Scientist: The target is a LuxR-family regulatory protein from Actinomycetes, possibly a single domain of it: MLTTRELRIAELAARGLSNQEIGERLGLPSRTVGACLYRIFSRLGVTARAQLGEALKEHVAPAPAACVV

The starting binder is this antibody Fv: VH: EVQLVQSGGGLVKPGGSLRLSCAASGITVSDNIMSWVRQAPGKGLEWVSVILQNGNTDYADSVKGRFTISRDNSKNTLYLQMNSLRAEDTAVYYCARIDTGYSDSATLGYWGQGTLVTVSS VL: DIQMTQSPSSLSASVGDRVTITCRASQSVEYNLNWYQQKPGKAPKLLIYAADRLQSGVPSRFSGSGSETEFTLTISSLHPDDFATYYCQQTYGGIPGTFGQGTKVEIK

Predicted complex (target, then binder):
């Protein structure tokens, strides 16, 4: 299960944003975004950024946890 | 101490099959991202396959449909089943763990000793 | 696929020389670039990760630099133990990532 921050990072990466672009949007260092993406890969069971979009369609976060900032 | 001890290599004819083994100690194979990387004689490194903690797998295009990565958790062992072997599959095959811990990179920090596979008529 | 190209393919150098090896990516990999050392008959050994981070236990004469599409591994003063083949690897697009073709460092 992804945290709220991890879900947001994954969604932006699935749209094709770079780690730097994601970091600029979320107020995070680009290296922090990169580290999060490797954890996201493991949690979603994917091996590549190109797989994130399809994997997120199958990921259903618990509604209350997903709505918390 | 993490150790990856490989076995199962050898000489095989084109079209044949071979299964490589990688016995782990110091880590649990199913708790880690495990991979196979190969190196043809005198050539560079080429990743072959990966298996994630949840069991999902991926393969290099050159081996898709012919090679299968798997693991046996009771034996703490990683396998590579190689079918329909071709001369270009001749290489030293390494098993390795992909480390994604707290670092901002994914790395191959632990490697087996390598196993030679020769595909020759 | 992100292709990684190293230059030179090989070089000859003497103990004490400064050595620079370049790795170029076909598209930006930001900082997700590792360097490995491999000696004949041995498995590769991780030297540098995330472009410029030194792996634990690796001598400080090794350093990495660069970002996006161009990266450099530098050995400030070659030791006899450093004659080996060096590989870069990107991990930006996925895991495991793709490797460069290698750079062989030989004794002059």
């Amino acid at each position: 299960m992804l945290t709220t921050r991890e879900l947001r990072i994954a969604e932006l990466a699935a749209r094709g944003l770079s780690n730097q672009e994601i970091g600029e949007r979320l107020g995070l260092p680009s290296r922090t975004v990169g580290a999060c993406l490797y954890r996201i890969f493991s949690r979603l069971g994917v091996t590549a950024r190109a797989q994130l979009g399809e994997a997120l369609k199958e990921h259903v976060a618990p509604a209350p946890a997903a709505c918390v900032v | 101490e993490v150790q990856l001890v490989q076995s199962g290599g050898g000489l095989v004819k084109p079209g044949g099959s071979l299964r490589l083994s990688c016995a782990a100690s110091g880590i649990t194979v199913s708790d880690n991202i495990m991979s196979w990387v190969r190196q043809a004689p005198g050539k560079g490194l080429e990743w072959v396959s990966v298996i994630l903690q949840n069991g999902n797998t991926d393969y290099a295009d050159s081996v898709k449909g012919r090679f299968t990565i798997s693991r046996d958790n009771s034996k703490n062992t990683l396998y590579l089943q190689m079918n329909s072997l071709r001369a270009e599959d001749t290489a030293v095959y390494y098993c390795a763990r992909i480390d994604t811990g707290y670092s901002d990179s994914a790395t191959l920090g632990y490697w087996g000793q390598g196993t030679l596979v020769t595909v020759s008529s | 696929d992100i292709q990684m190209t190293q230059s030179p393919s090989s070089l000859s150098a003497s103990v004490g020389d400064r050595v620079t090896i370049t790795c170029r990516a076909s598209q930006s990999v930001e900082y997700n670039l590792n360097w490995y050392q491999q000696k004949p008959g041995k498995a590769p050994k991780l030297l540098i990760y995330a472009a410029d981070r030194l792996q634990s236990g690796v001598p400080s004469r090794f350093s990495g630099s660069g970002s996006e599409t161009e990266f450099t591994l530098t050995i400030s003063s070659l030791h006899p133990d450093d004659f080996a083949t060096y590989y870069c690897q990107q991990t930006y697009g996925g895991i495991p990532g793709t490797f460069g073709q290698g750079t062989k460092v030989e004794i002059k």

Where do they meet?

Colleague: On the target, the site spans helical residues such as N19, R31, Y38 and R49 and the G45–A48 loop. HC and LC mark the binder's heavy and light chains, each numbered sequentially; unprefixed residues are the target's. All structures and outcomes here are computed, with nothing measured.

Scientist: Would the HC V50R/LC R53K mutant lose grip on the target?

Colleague: Yes, its predicted grip loosens sharply. In the baseline, HC V50 in CDR-H2 rests against T47, and LC R53 in CDR-L2 lies near the similarly charged R31. The mutant has no reliable pose. Lysine keeps the positive charge, while arginine may crowd the target loop, but the two effects can't be separated.

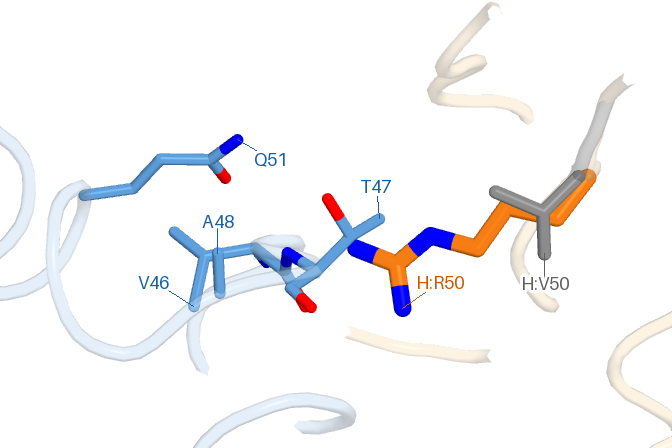
HC V50R laid onto the earlier design's pose near V46, T47, A48 and Q51, with the old side chain gray, the new one orange and target residues blue. These views use one predicted model apiece and draw its polar contacts as dashes; only those that persist from model to model count as bonds in the text.

Scientist: I need something at least as good as the baseline. Does LC G94M clear that bar?

Colleague: Yes, it is predicted to match it. This CDR-L3 glycine only grazes F41, T47 and A48. Methionine packs against A48, while LC Y31 loses a hydrogen bond to the R31 backbone. There seems to be room for a flexible side chain, but no net benefit, so the baseline stays.

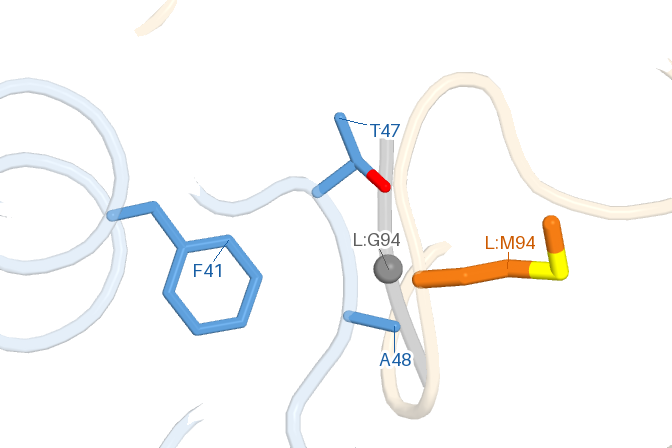
LC G94M beside F41, T47 and A48.

Scientist: Is binding preserved, improved or reduced by LC D52N/Y92L?

Colleague: Greatly reduced, in the prediction. LC D52 forms a salt bridge with R31, and LC Y92 lies against R49. The edits remove a negative charge and an aromatic ring, both good partners for arginine. The mutant can't be placed with confidence, and either loss could be responsible.

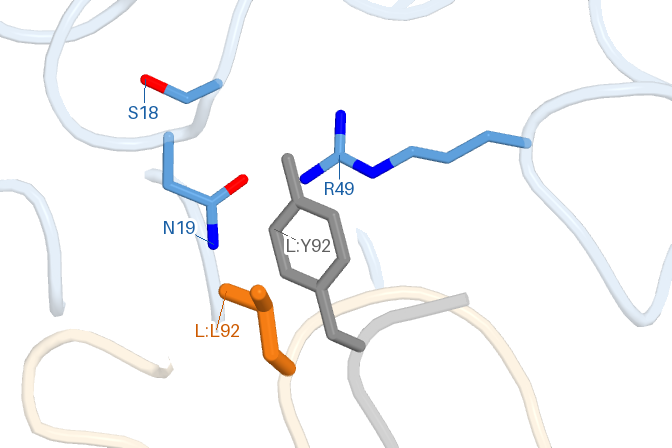
LC Y92L with S18, N19 and R49.

Scientist: Does HC A106M/LC N32L make the binder stick better?

Colleague: No, predicted binding gets worse. LC N32 in CDR-L1 hydrogen-bonds to Y38, which leucine's side chain cannot do. HC M106 packs against Y38 as the alanine does, but HC T100 and LC I95 lose their packing there. LC E30 gains a bond to S18, yet the pair seems to unsettle the fit around Y38.

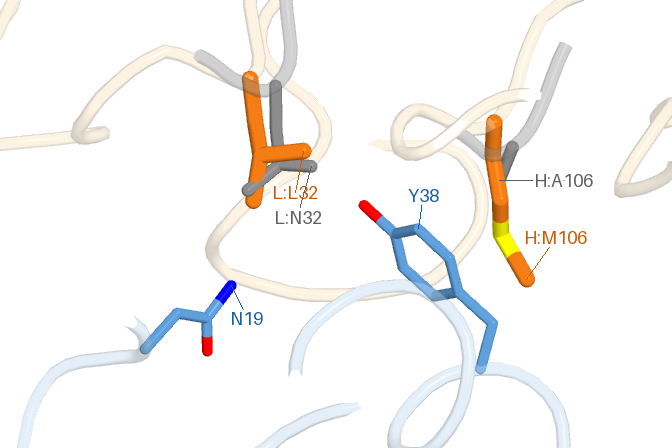
LC N32L and HC A106M around N19 and Y38.

Scientist: Would HC D104N weaken the hold?

Colleague: No, the modelled grip is about the same. Asparagine at this CDR-H3 position gives up the salt bridge with R31 but still lies against it, and LC E30 picks up a bond to S18. The charge looks dispensable here, perhaps because LC D52 also pairs with R31. The baseline is unchanged.

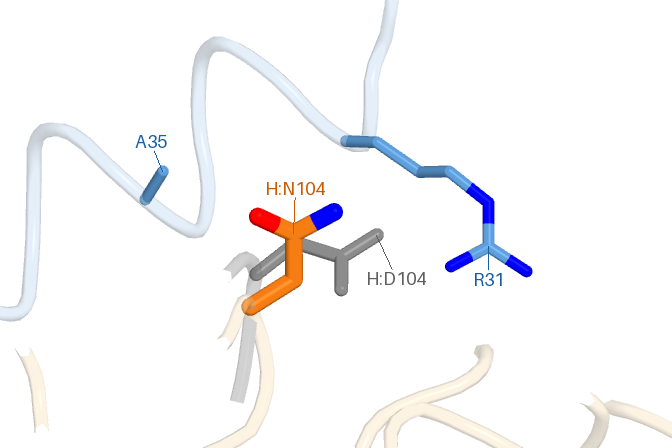
HC D104N near R31 and A35.

Scientist: Does HC N56K/LC I95T at least equal the baseline?

Colleague: No, it is predicted to fall short, with no dependable pose. HC N56 hydrogen-bonds to the G45 backbone. LC I95 packs against Y38 and T47 and makes a backbone-to-backbone bond with T47. Lysine may be too long for the first job, and threonine too small and polar for the second.

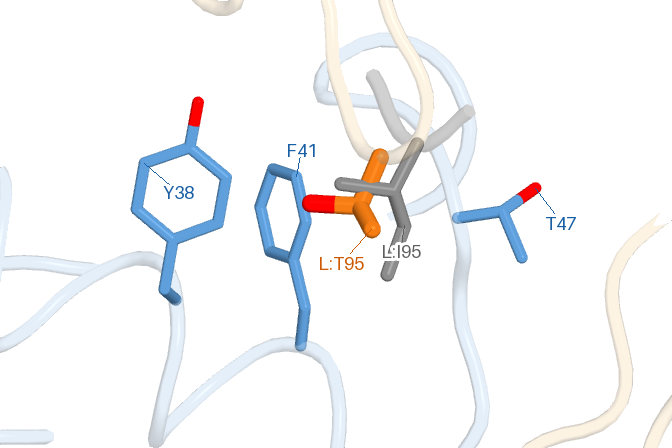
LC I95T with Y38, F41 and T47.

Scientist: What does LC I95K alone do to binding?

Colleague: It reduces predicted binding sharply, and no convincing pose emerges. Lysine could in principle keep the backbone bond, so I infer that the side chain matters. A flexible, charged chain is a poor substitute for branched hydrocarbon against Y38 and T47.

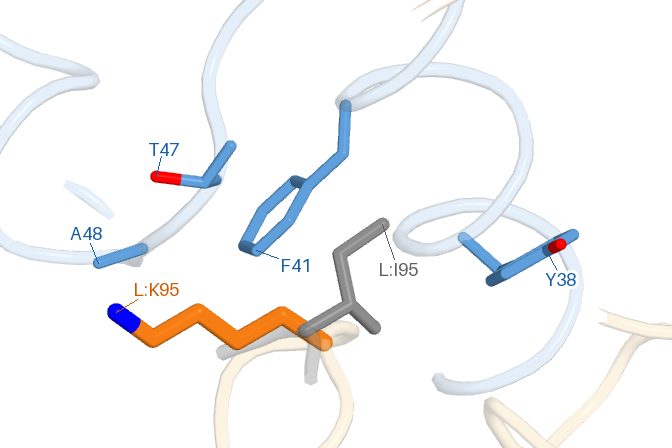
LC I95K among Y38, F41, T47 and A48.

Scientist: Does LC E30Y help it stick?

Colleague: No, binding is expected to be far worse. This CDR-L1 glutamate hydrogen-bonds to N19 and to the backbone of N19 and Q20. A carboxylate suits exposed backbone NH groups, and a bulky, neutral ring probably can't reproduce that arrangement. The mutant's placement is uncertain.

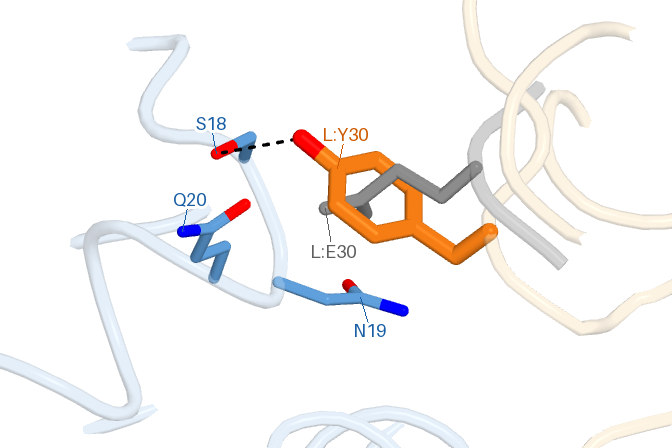
LC E30Y next to S18, N19 and Q20.

Scientist: Would HC T100D cost any grip?

Colleague: Yes, the predicted grip loosens. The CDR-H3 threonine sits against Y38. Aspartate removes its methyl group and brings a charge that may be costly to bury beside the ring, though there is no trustworthy pose to confirm that.

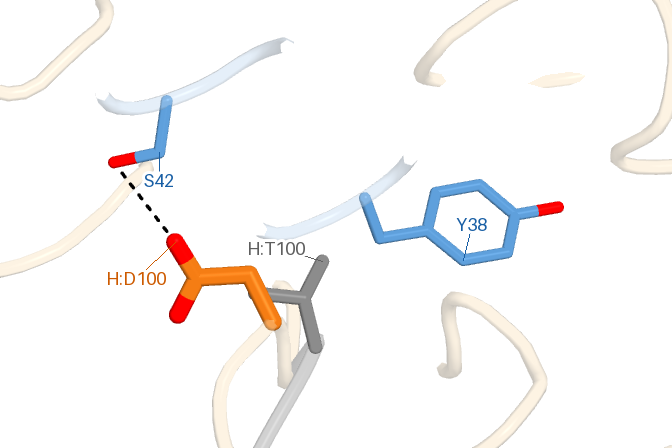
HC T100D near Y38 and S42.

Scientist: Does HC D104E/LC N32Q measure up to the baseline?

Colleague: Yes, it is predicted to surpass it, and becomes the new baseline. Each edit adds a methylene and keeps the chemistry. HC E104 retains the R31 salt bridge, LC Q32 bonds to N19 as well as Y38, and HC A106 gains a backbone bond to Y38. In exchange, LC Y31 loses its bonds to the S30 and R31 backbone, and LC D52 its salt bridge. Longer reach plausibly helps, but neither edit can take sole credit.

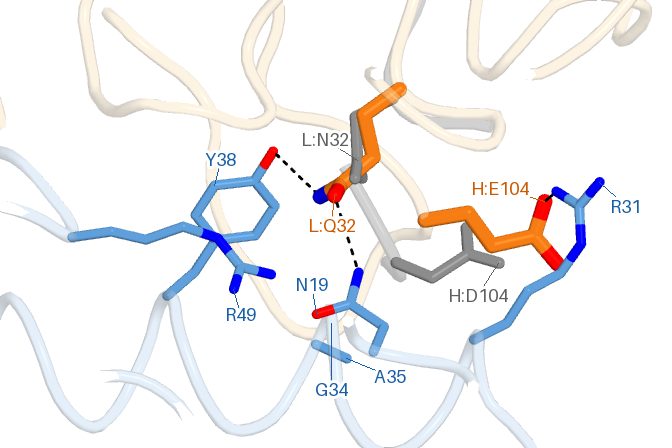
HC D104E and LC N32Q with N19, R31, Y38 and neighboring residues.

Scientist: How does binding respond to HC S103T/LC I95T?

Colleague: The prediction is a large reduction. HC 103 is peripheral before and after. LC T95 keeps the backbone bond to T47 but loses isoleucine's packing against Y38, F41 and T47, and LC Y92 loses a bond to R49. Gains at R31 and S18 don't compensate. Given the other edits at LC 95, I suspect the lost hydrophobic packing.

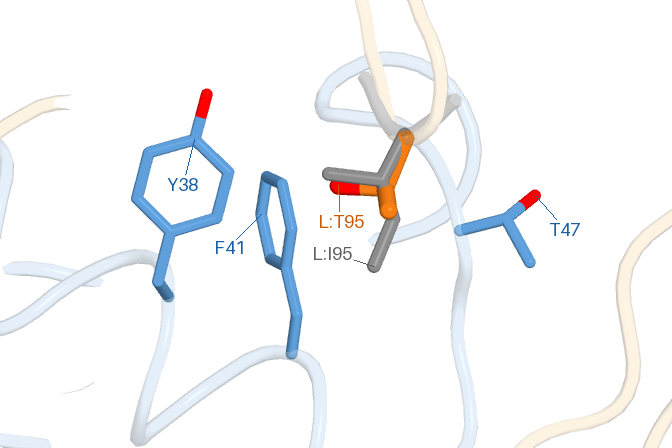
LC I95T against Y38, F41 and T47.

Scientist: Does LC Y31D/Q32A bind any better?

Colleague: No, it is computed to bind worse. LC 31 trades aromatic packing on R31 for a salt bridge. Alanine at LC 32 forfeits the bonds to N19 and Y38, and HC A106 loses its Y38 bond too. An added charge pair seems not to cover those losses.

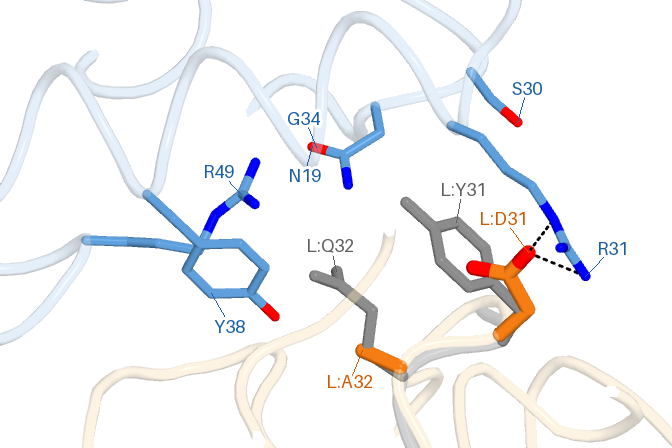
LC Y31D and Q32A with N19, R31, Y38 and neighboring residues.

Scientist: Would the grip slip with HC S105V/LC G94W?

Colleague: Yes, substantially, by prediction. HC 105 only brushes Y38 either way. Tryptophan packs against Y38, F41 and T47, but LC I95 loses its Y38 packing and HC D58 its bond to Q51, while LC E30 swaps a bond to N19 for one to S18. Methionine is tolerated at LC 94, so the larger, rigid ring may displace its neighbors, though the valine could contribute.

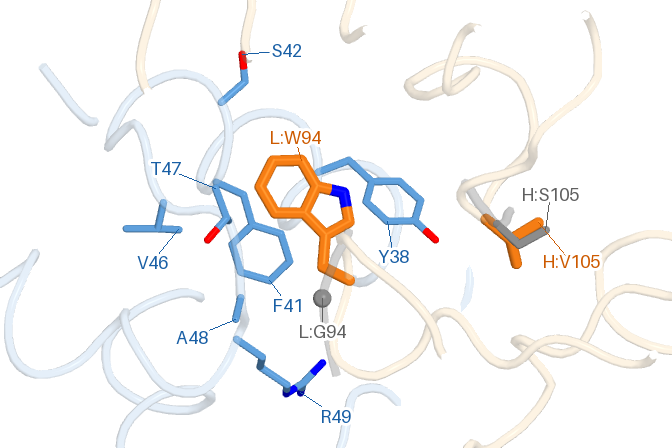
LC G94W and HC S105V with Y38, F41, T47 and neighboring residues.

Scientist: Is LC G93T at least as good as the baseline?

Colleague: Yes, it is predicted to beat it, and is carried forward. Glycine and threonine make the same backbone-to-backbone bond with R49. Elsewhere, LC A50 regains a backbone bond to R31 and LC Y92 loses a bond to R49. That hardly explains the gain; threonine may steady CDR-L3 by limiting its flexibility.

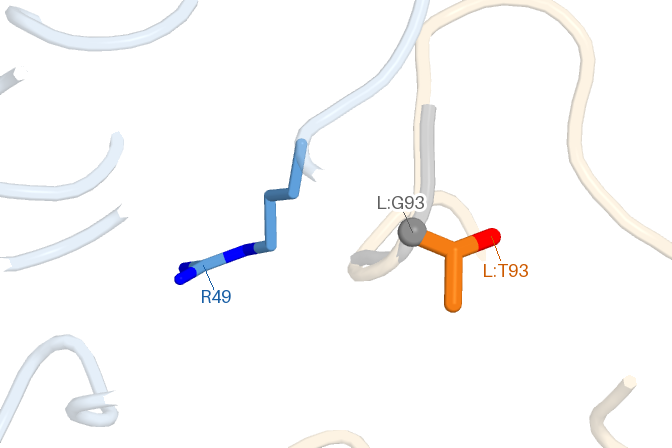
LC G93T beside R49.

Scientist: Does HC Y102G preserve, improve or reduce binding?

Colleague: Predicted binding is preserved. The CDR-H3 tyrosine lies against R39, and glycine makes no lasting contact, so that packing appears to add little. The baseline keeps its tyrosine.

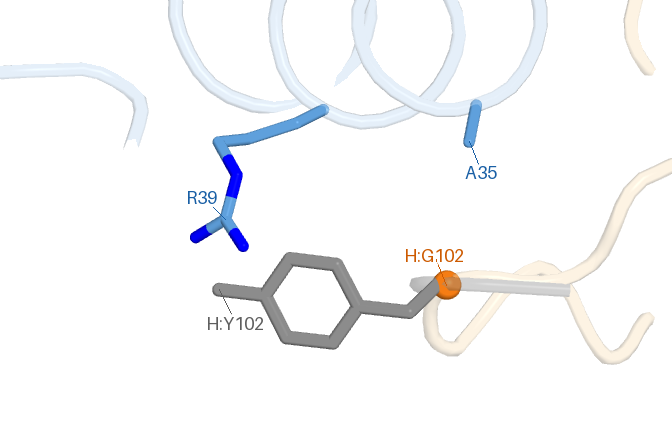
HC Y102G near A35 and R39.

Scientist: Does HC S103T/LC P96V make it stick better?

Colleague: Yes, predicted binding improves, and both edits join the baseline. HC 103 loses its faint contact with A35 and Y38, LC 96 only skims T47 before and after, and LC I95 stops packing against F41. The contacts don't explain the gain, which might come from loop shape. HC S103T evidently can be accommodated, adding to the suspicion of LC I95T in their earlier pairing.

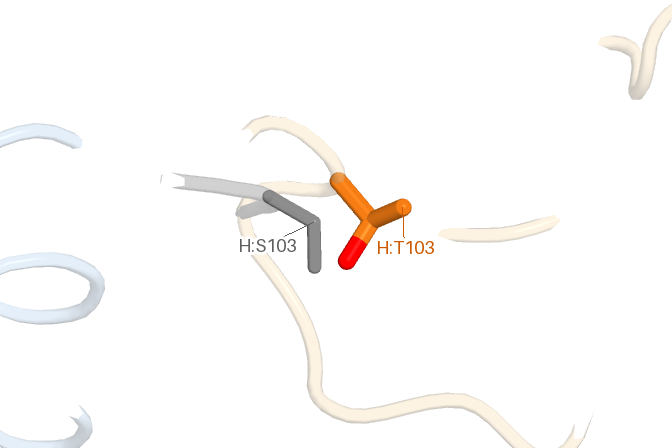
HC S103T, with no target residue close enough to draw.

Scientist: Which design is best overall?

Colleague: That one. It carries HC S103T/D104E and LC N32Q/G93T/P96V, and is predicted to bind far better than the start, with a confidently modelled interface. Its sequence is: VH: EVQLVQSGGGLVKPGGSLRLSCAASGITVSDNIMSWVRQAPGKGLEWVSVILQNGNTDYADSVKGRFTISRDNSKNTLYLQMNSLRAEDTAVYYCARIDTGYTESATLGYWGQGTLVTVSS VL: DIQMTQSPSSLSASVGDRVTITCRASQSVEYQLNWYQQKPGKAPKLLIYAADRLQSGVPSRFSGSGSETEFTLTISSLHPDDFATYYCQQTYTGIVGTFGQGTKVEIK

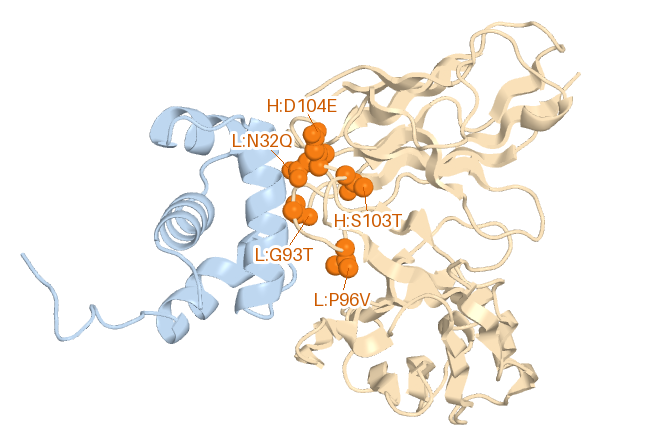
The final complex, with the target pale blue, the binder pale orange and side chains that differ from the start as orange spheres.

Scientist: So what does this target want from a binder?

Colleague: The predictions favor a close fit around Y38, with hydrophobic isoleucine at LC 95, small uncharged residues at HC 100 and 106, and hydrogen bonds from LC T91 and Q32. Around N19 and Q20 they favor glutamate at LC 30, with LC Q32 also reaching N19.

In the best model, HC L52, N56 and D58 hold the G45–T47 stretch, while CDR-L3 pairs its backbone with T47 and R49, preferring threonine to glycine at LC 93. R31 is met by LC Y31 and HC E104, though a charge at HC 104 looks optional in the starting design.

The predictions argue against polar or charged replacements at LC 95, aspartate at HC 100 and tyrosine at LC 30. Less certainly, since they come paired with other edits, avoid nonpolar residues at LC 32, arginine at HC 50 and tryptophan at LC 94. Modest edits that keep the main contacts intact fare best.